User: My target is CyaY, an iron-sulfur cluster assembly protein from a Gammaproteobacteria bacterium.

Target sequence: MTDTLTEQAFHALLDDLMFAIEDEVDTLDDDFDFDRTSGQLVITFPNTSQVIVSRQVVQQQLWVAAKSGGFHLTYEASDWVCQSTSERLWVLLARVFQEQWRADSTAFNHLT

Starting minibinder, 76 residues: SNILTPEQEKKYEEAIAQAQKIKAKLEDHRAKEGKAATRELAEKQAQKIRKVSEKNGFSRGHLEYLLAVGVNPYLQ

Computed backbone of the complex, before any changes:
């Protein structure tokens, strides 16, 4: 069963999450680029492909749009869990970076 | 399924590139014509993306990615 959050708590969780994603990617030696817009974080890979992380406020969902598809995550027991794959967020992002950047990427592994 | 045939994959790469061009055009349009007019144009561009996805048999997930790249920031 998903946790219900106040709108303020949801935004705070998503803000912290987006900073954590940026911090992790910043540890990589490669030239990634970030673009922040209202409710979104766009990560541009050195190979020019993108991953988009969005907040879906009404549904209280985190959305990760990757080249392989869109993944919708709900907050469950203090974790963000992908509805379609049951992956926790950090597992999902690690897999996305391996698929979309490099198969040997270790990005997000220590957060899983 | 997220699995595309090699022919579909080629069409998908073309669609991603086109979505990136649409984003650039929508941003320029917003600077010149404002937010409301651009939202209207973005809705029309979204329908074009949906038709391309349907024509090529892209999955829902692939369609969602194309929309996120090309139009979603302008539909608000």
């Amino acid at each position: 069963m998903t946790d219900t959050l106040t709108e303020q708590a949801f935004h705070a969780l998503l803000d912290d999450l987006m900073f954590a994603i940026e911090d992790e990617v910043d540890t990589l030696d490669d030239d990634f680029d970030f673009d922040r817009t209202s409710g979104q974080l766009v990560i541009t890979f050195p190979n020019t492909s993108q991953v988009i992380v969005s907040r879906q406020v009404v549904q209280q969902q985190l959305w990760v749009a990757a080249k392989s598809g869109g993944f919708h995550l709900t907050y469950e027991a203090s974790d963000w869990v992908c509805q379609s794959t049951s992956e926790r967020l950090w597992v999902l992002l690690a897999r996305v970076f391996q698929e979309q950047w490099r198969a040997d990427s270790t990005a997000f592994n220590h957060l899983t | 399924s997220n699995i595309l045939t090699p022919e579909q994959e080629k069409k998908y790469e073309e669609a991603i590139a086109q979505a990136q061009k649409i984003k650039a055009k929508l941003e320029d349009h917003r600077a010149k014509e404002g937010k409301a007019a651009t939202r209207e144009l973005a809705e029309k561009q979204a329908q074009k993306i949906r038709k391309v996805s349907e024509k090529n048999g892209f999955s829902r997930g692939h369609l969602e990615y194309l929309l996120a790249v090309g139009v979603n920031p302008y539909l608000q």

Where do they meet?

Advisor: Mostly on the target's strands and a loop carrying Lys67. Binder Tyr12, Glu13 and Ile16, in helix 1, gather around that lysine. From helix 3, Tyr65 lies against target Gln50, Ala65, Ala66 and Lys67, while Glu64 and Ala68 meet target Trp63. All structures and binding effects here are computed, not measured. Each variant is compared with the best design so far, the reference.

User: What do the binder swaps Glu13Leu and Ile16Thr do?

Advisor: Predicted affinity decreases sharply. In the reference, Glu13 forms a salt bridge with target Lys67 and Ile16 rests against it, but the variant has no reliable pose. Losing the charge, the nonpolar surface or both could be responsible.

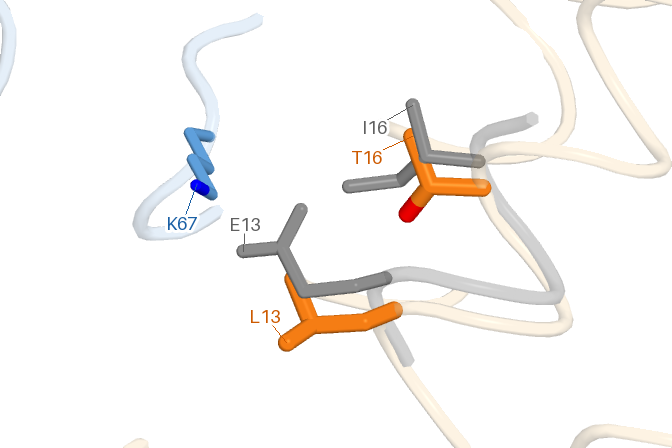
Glu13Leu and Ile16Thr beside target Lys67, with old side chains gray, new ones orange and target residues blue. Here and below, any dashes link polar atoms that lie close in one sampled model; a bond that most other predictions lack is treated as absent in the text.

User: And Glu9Met with Glu64Asp?

Advisor: Predicted affinity decreases. Met9 loses the glutamate's faint contact with target Lys67, while the shorter Asp64 still leans on target Trp63. These small differences do not clearly explain the result.

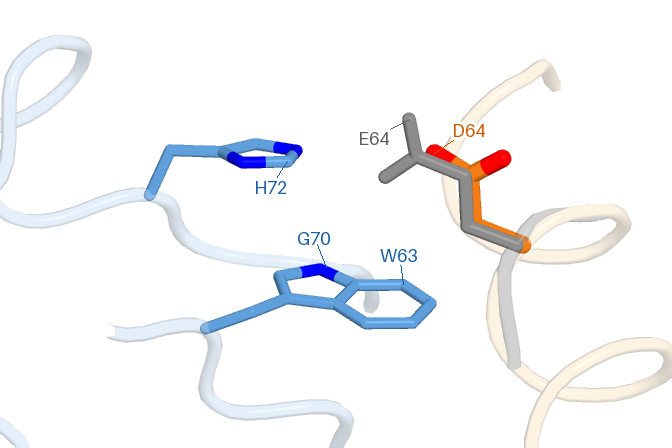
Glu64Asp near target Trp63, Gly70 and His72.

User: What about Ile16Thr with Glu64Leu?

Advisor: There is a large decrease in predicted affinity. The original residues meet target Lys67 and Trp63, respectively, and their replacements cannot be placed confidently. Both Thr16 variants fare badly, hinting that a small polar residue is unsuitable, though neither isolates it.

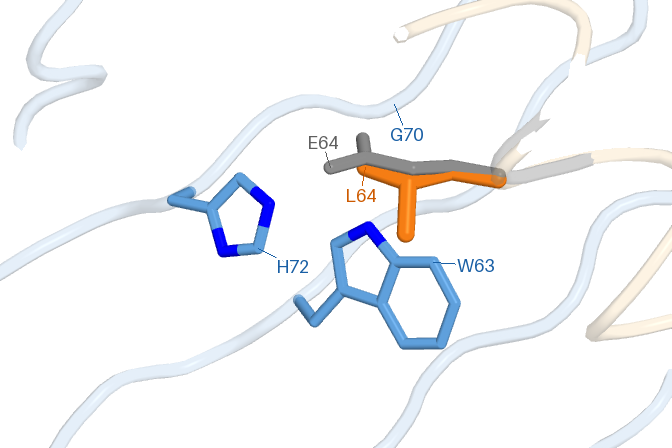
Glu64Leu laid onto the reference pose, near target Trp63, Gly70 and His72.

User: How about Tyr65Phe and Ala68Trp?

Advisor: Predicted affinity decreases steeply, and no dependable pose emerges. Tyr65 hydrogen-bonds to the backbone of target Gln50, and phenylalanine lacks its hydroxyl. Tryptophan might also crowd target Trp63, where the small alanine fits.

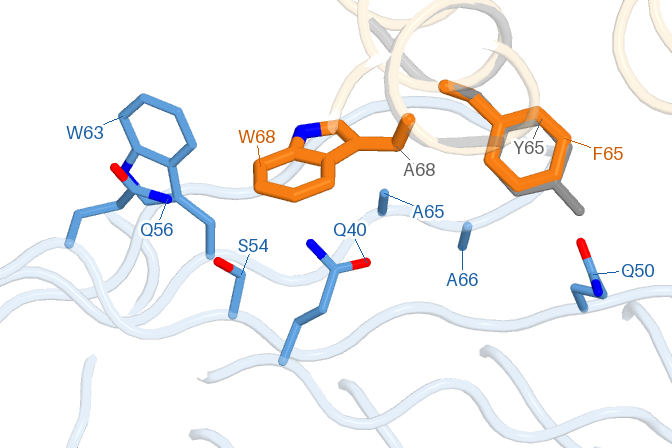
Tyr65Phe and Ala68Trp among target residues including Gln50, Trp63 and Ala65.

User: What happens with Ile3Pro and Gln76Asn?

Advisor: Predicted affinity increases, making this the reference. Both sit in loops at the binder's ends. Position 3 has no lasting target contact either way, and Asn76 gives up a glancing touch on target Ser38, so the contacts leave the gain unexplained.

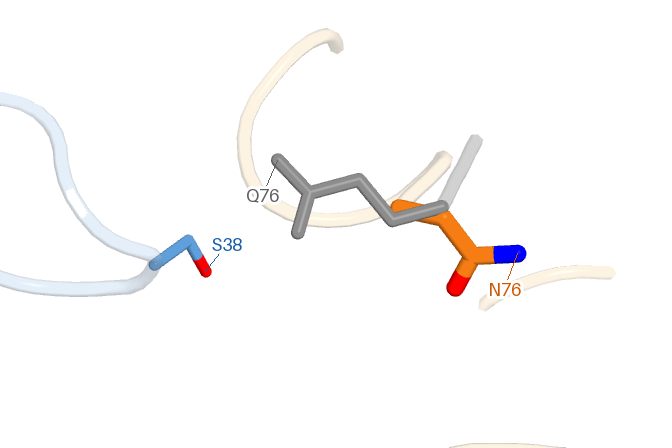
Gln76Asn near target Ser38.

User: And Ile16Phe with Glu64Trp?

Advisor: The pair greatly decreases predicted affinity. In this reference, Ile16 sits against target Lys67, while Glu64 only grazes target Trp63 and Gly70. The variant's placement is uncertain, perhaps because one or both bulky rings do not fit.

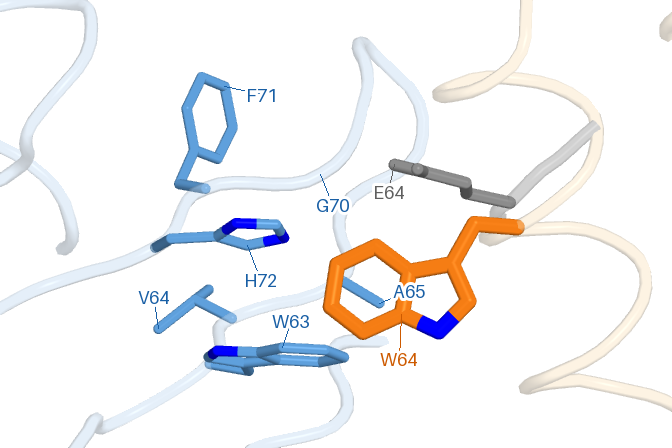
Glu64Trp among target residues including Trp63, Gly70 and His72.

User: What about Glu64Asp with Tyr65Val?

Advisor: Predicted affinity decreases strongly, leaving no trustworthy pose. Valine can offer neither tyrosine's broad packing surface nor its hydrogen bond to target Gln50. Asp64 retains a pose in an earlier variant, which casts suspicion on Val65.

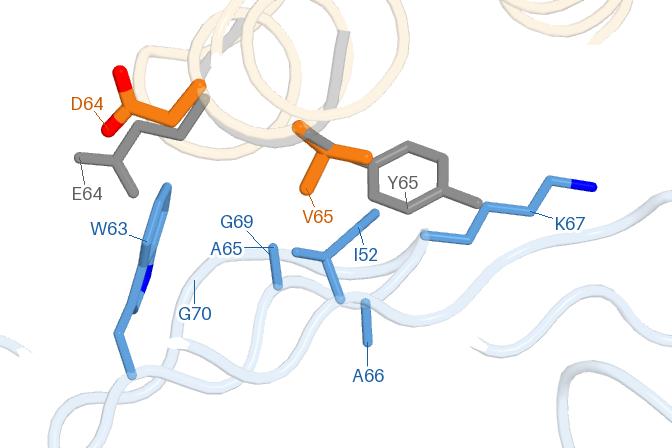
Tyr65Val and Glu64Asp laid onto the reference pose, near target Trp63, Ala65 and Lys67.

User: And Arg30Asn with Glu64Arg?

Advisor: Again, predicted affinity decreases sharply. Arg30, in helix 1, has no stable target contact, Glu64 has only light ones, and the variant's contacts are unresolved. A long, positive side chain near target Trp63 may be unwelcome, or either swap may disturb the binder itself.

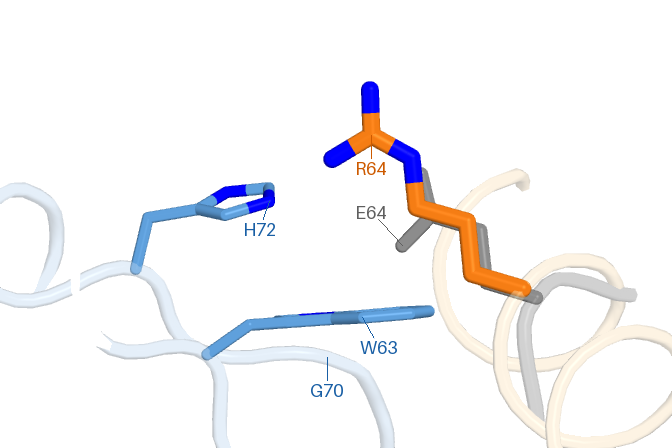
Glu64Arg near target Trp63, Gly70 and His72.

User: What does Glu13Asp do alone?

Advisor: It increases predicted affinity and joins the reference. Both acids form a salt bridge with target Lys67. Aspartate is one carbon shorter, so it may hold the charge in place with less flexibility.

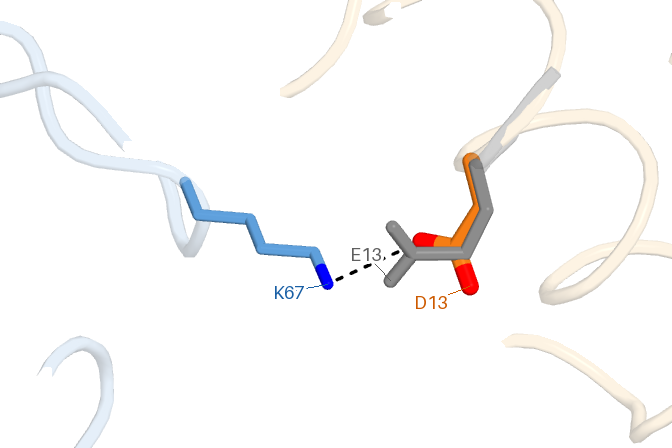
Glu13Asp beside target Lys67.

User: How about Lys23Asn and Asn72Phe?

Advisor: Predicted affinity increases, and both swaps carry forward. In helix 3, Phe72 settles against target Trp63, which asparagine only skims. In helix 1, Asn23 drops the lysine's marginal contacts with target Asp35, Val42 and Gln50. Burying aromatic surface is a plausible benefit, though the two contributions cannot be separated.

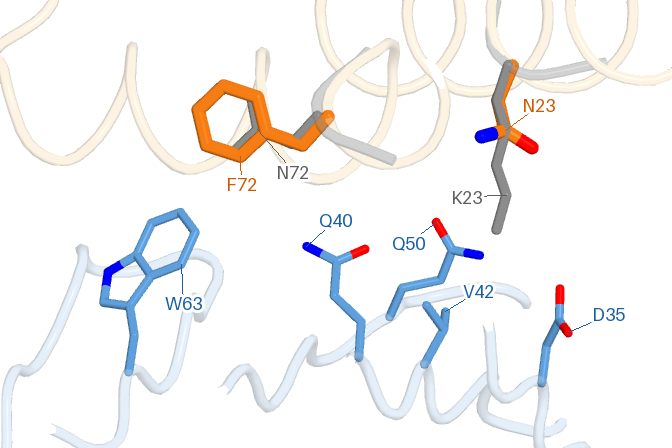
Asn72Phe and Lys23Asn with target Asp35, Gln40, Val42, Gln50 and Trp63.

User: And Glu9Val with Ile16Leu?

Advisor: Predicted affinity decreases greatly. Val9 loses a light touch on target Lys67, while Leu16, like isoleucine, lies against that lysine. The contacts do not account for so large a drop. Leucine's different branching or valine's poor fit to helices might matter.

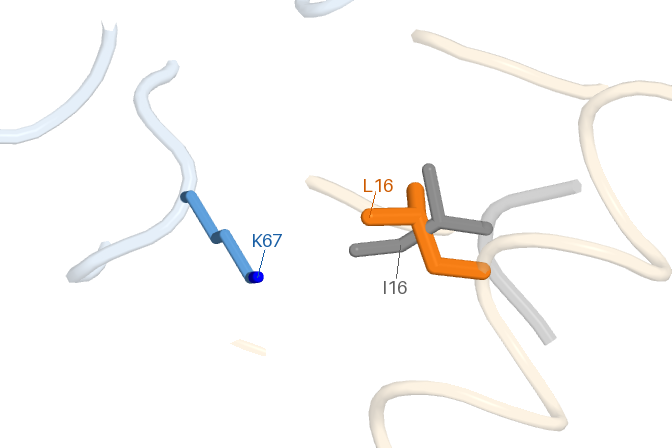
Ile16Leu beside target Lys67.

User: What about His29Thr and Arg60Asp?

Advisor: Predicted affinity is essentially unchanged, so the reference stays. These positions, in helices 1 and 3, make no persistent target contact before or after, which may be why even a charge reversal is tolerated.

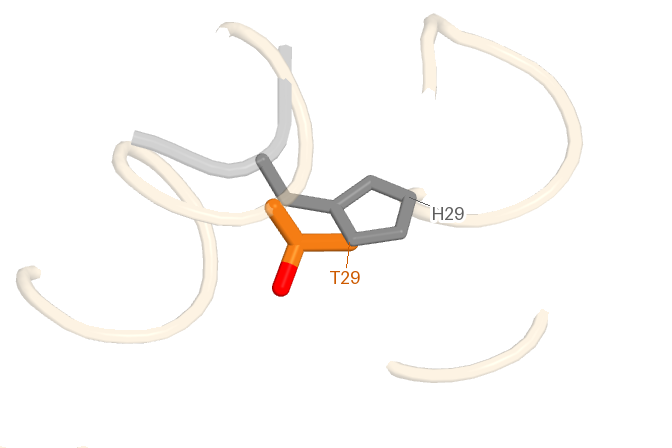
His29Thr, with no target residue close enough to draw.

User: And Glu9Asp with Gln20Leu?

Advisor: This variant decreases predicted affinity. The reference's Gln20, in helix 1, hydrogen-bonds to the backbone of target Thr48. Leucine's side chain cannot, and merely brushes target Gln50. Asp9 loses a faint contact with target Lys67, and binder Ala68 loses its packing against target Ile52. Any of these losses could contribute.

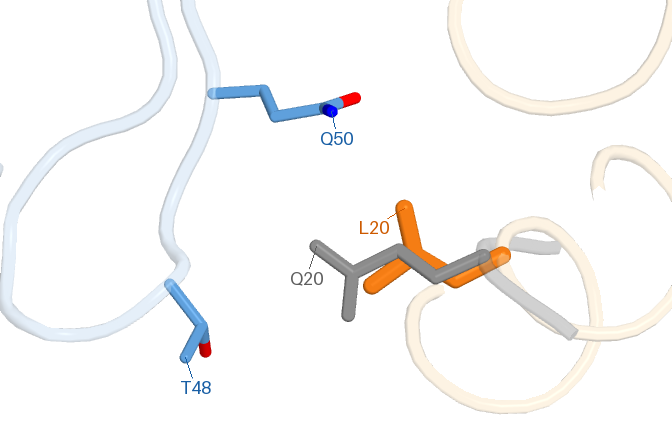
Gln20Leu near target Thr48 and Gln50.

User: What if Gln20Leu comes with Tyr12Met?

Advisor: Predicted affinity decreases steeply, with no convincing pose. Tyr12 both rests on target Lys67 and hydrogen-bonds to its backbone, and methionine lacks the ring and hydroxyl. The drop exceeds that of the other Leu20 variant, suggesting a cost beyond the bond to target Thr48.

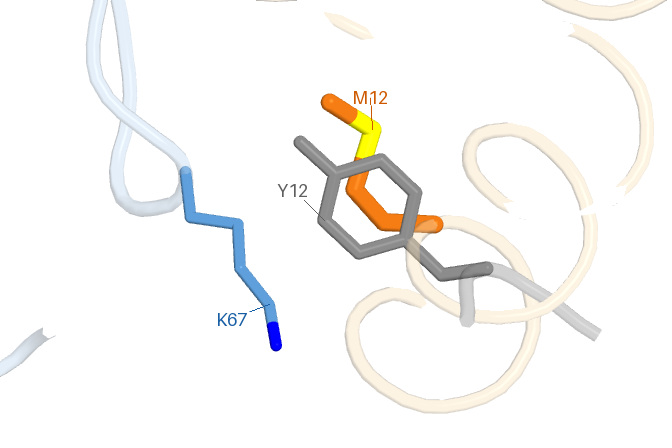
Tyr12Met beside target Lys67.

User: How about Tyr65Gln and Pro73Asn?

Advisor: A large decrease in predicted affinity follows, and the binder cannot be placed reliably. Glutamine can hydrogen-bond, but probably cannot replace the ring lying across target Gln50 and Ala65 through Lys67. Pro73, in helix 3, only grazes target Thr37, Ser38 and Gln40, though its rigidity could matter.

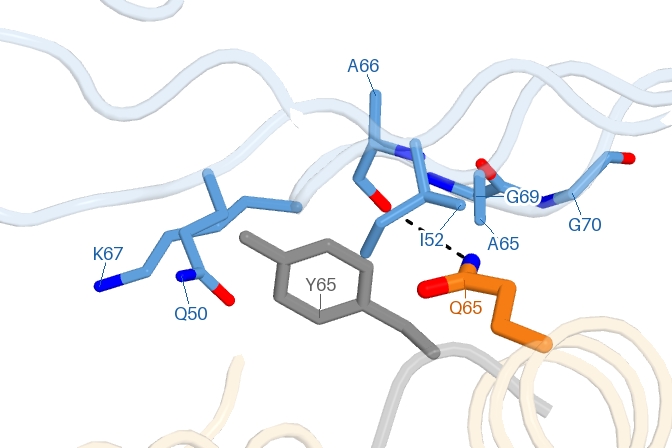
Tyr65Gln among target residues including Gln50, Ala65, Ala66 and Lys67.

User: And Tyr12Trp with Pro73Val?

Advisor: Predicted affinity decreases strongly, and the new contacts are uncertain. Tryptophan's larger ring may fail to reproduce tyrosine's hydrogen bond to target Lys67, while replacing proline could reshape the binder near target Ser38.

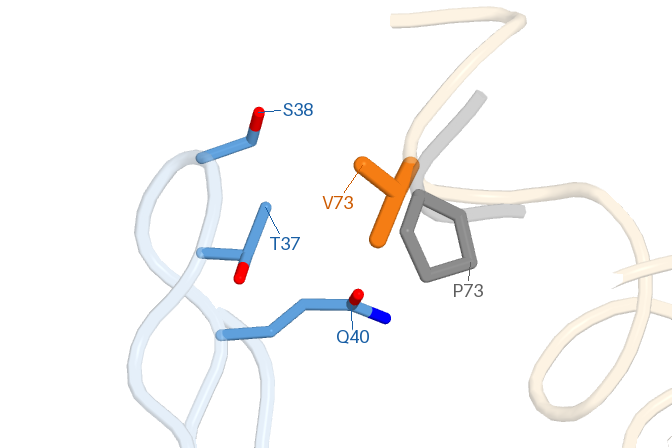
Pro73Val near target Thr37, Ser38 and Gln40.

User: What about Tyr12Phe with Gln20Phe?

Advisor: These swaps sharply decrease predicted affinity and yield no dependable pose. They remove the polar groups that bond to the target backbone at Lys67 and Thr48, suggesting that rings alone cannot serve at both positions.

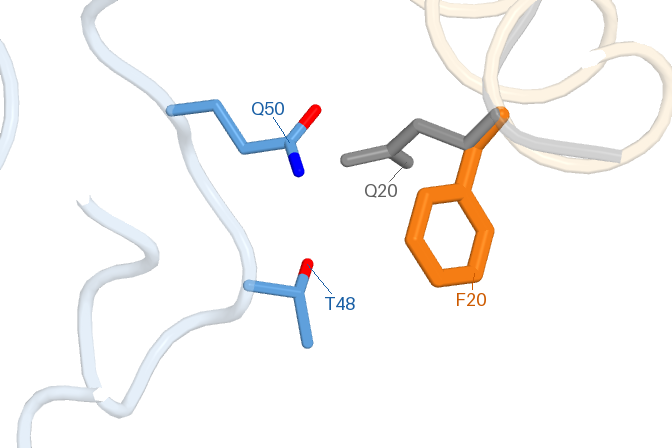
Gln20Phe laid onto the reference pose, near target Thr48 and Gln50.

User: Which design comes out best overall?

Advisor: The one carrying Ile3Pro, Glu13Asp, Lys23Asn, Asn72Phe and Gln76Asn. Its predicted affinity is far above the starting design's, and its interface is modelled confidently.

Final sequence: SNPLTPEQEKKYDEAIAQAQKINAKLEDHRAKEGKAATRELAEKQAQKIRKVSEKNGFSRGHLEYLLAVGVFPYLN

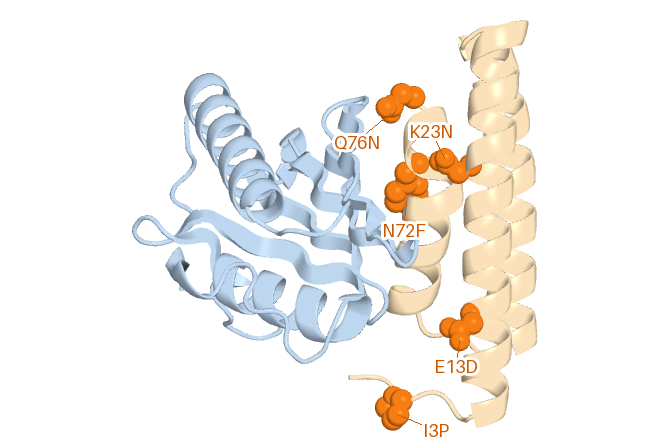
The final complex, with the target pale blue, the binder pale orange and side chains that differ from the start as orange spheres.

User: So what does this target want from a binder?

Advisor: The predictions favor surrounding target Lys67 with tyrosine at binder position 12, isoleucine at 16 and an acid at 13, preferably aspartate. They also favor side chains that hydrogen-bond to the target's backbone: Tyr12 to Lys67, Gln20 to Thr48 and Tyr65 to Gln50, the last also providing a broad ring for packing. The nonpolar patch at target Ile52 and Trp63 suits the binder's small Ala68, with Phe72 against the tryptophan.

They disfavor variants that strip those polar groups, replace Ile16, or put bulky side chains at binder positions 64 or 68. Every variant replacing binder Glu9, Glu64 or Pro73 also loses predicted affinity, so a light contact does not guarantee a safe swap. Only the preference for Asp13 rests on an isolated swap, and the rest is inferred from pairs and modelled contacts.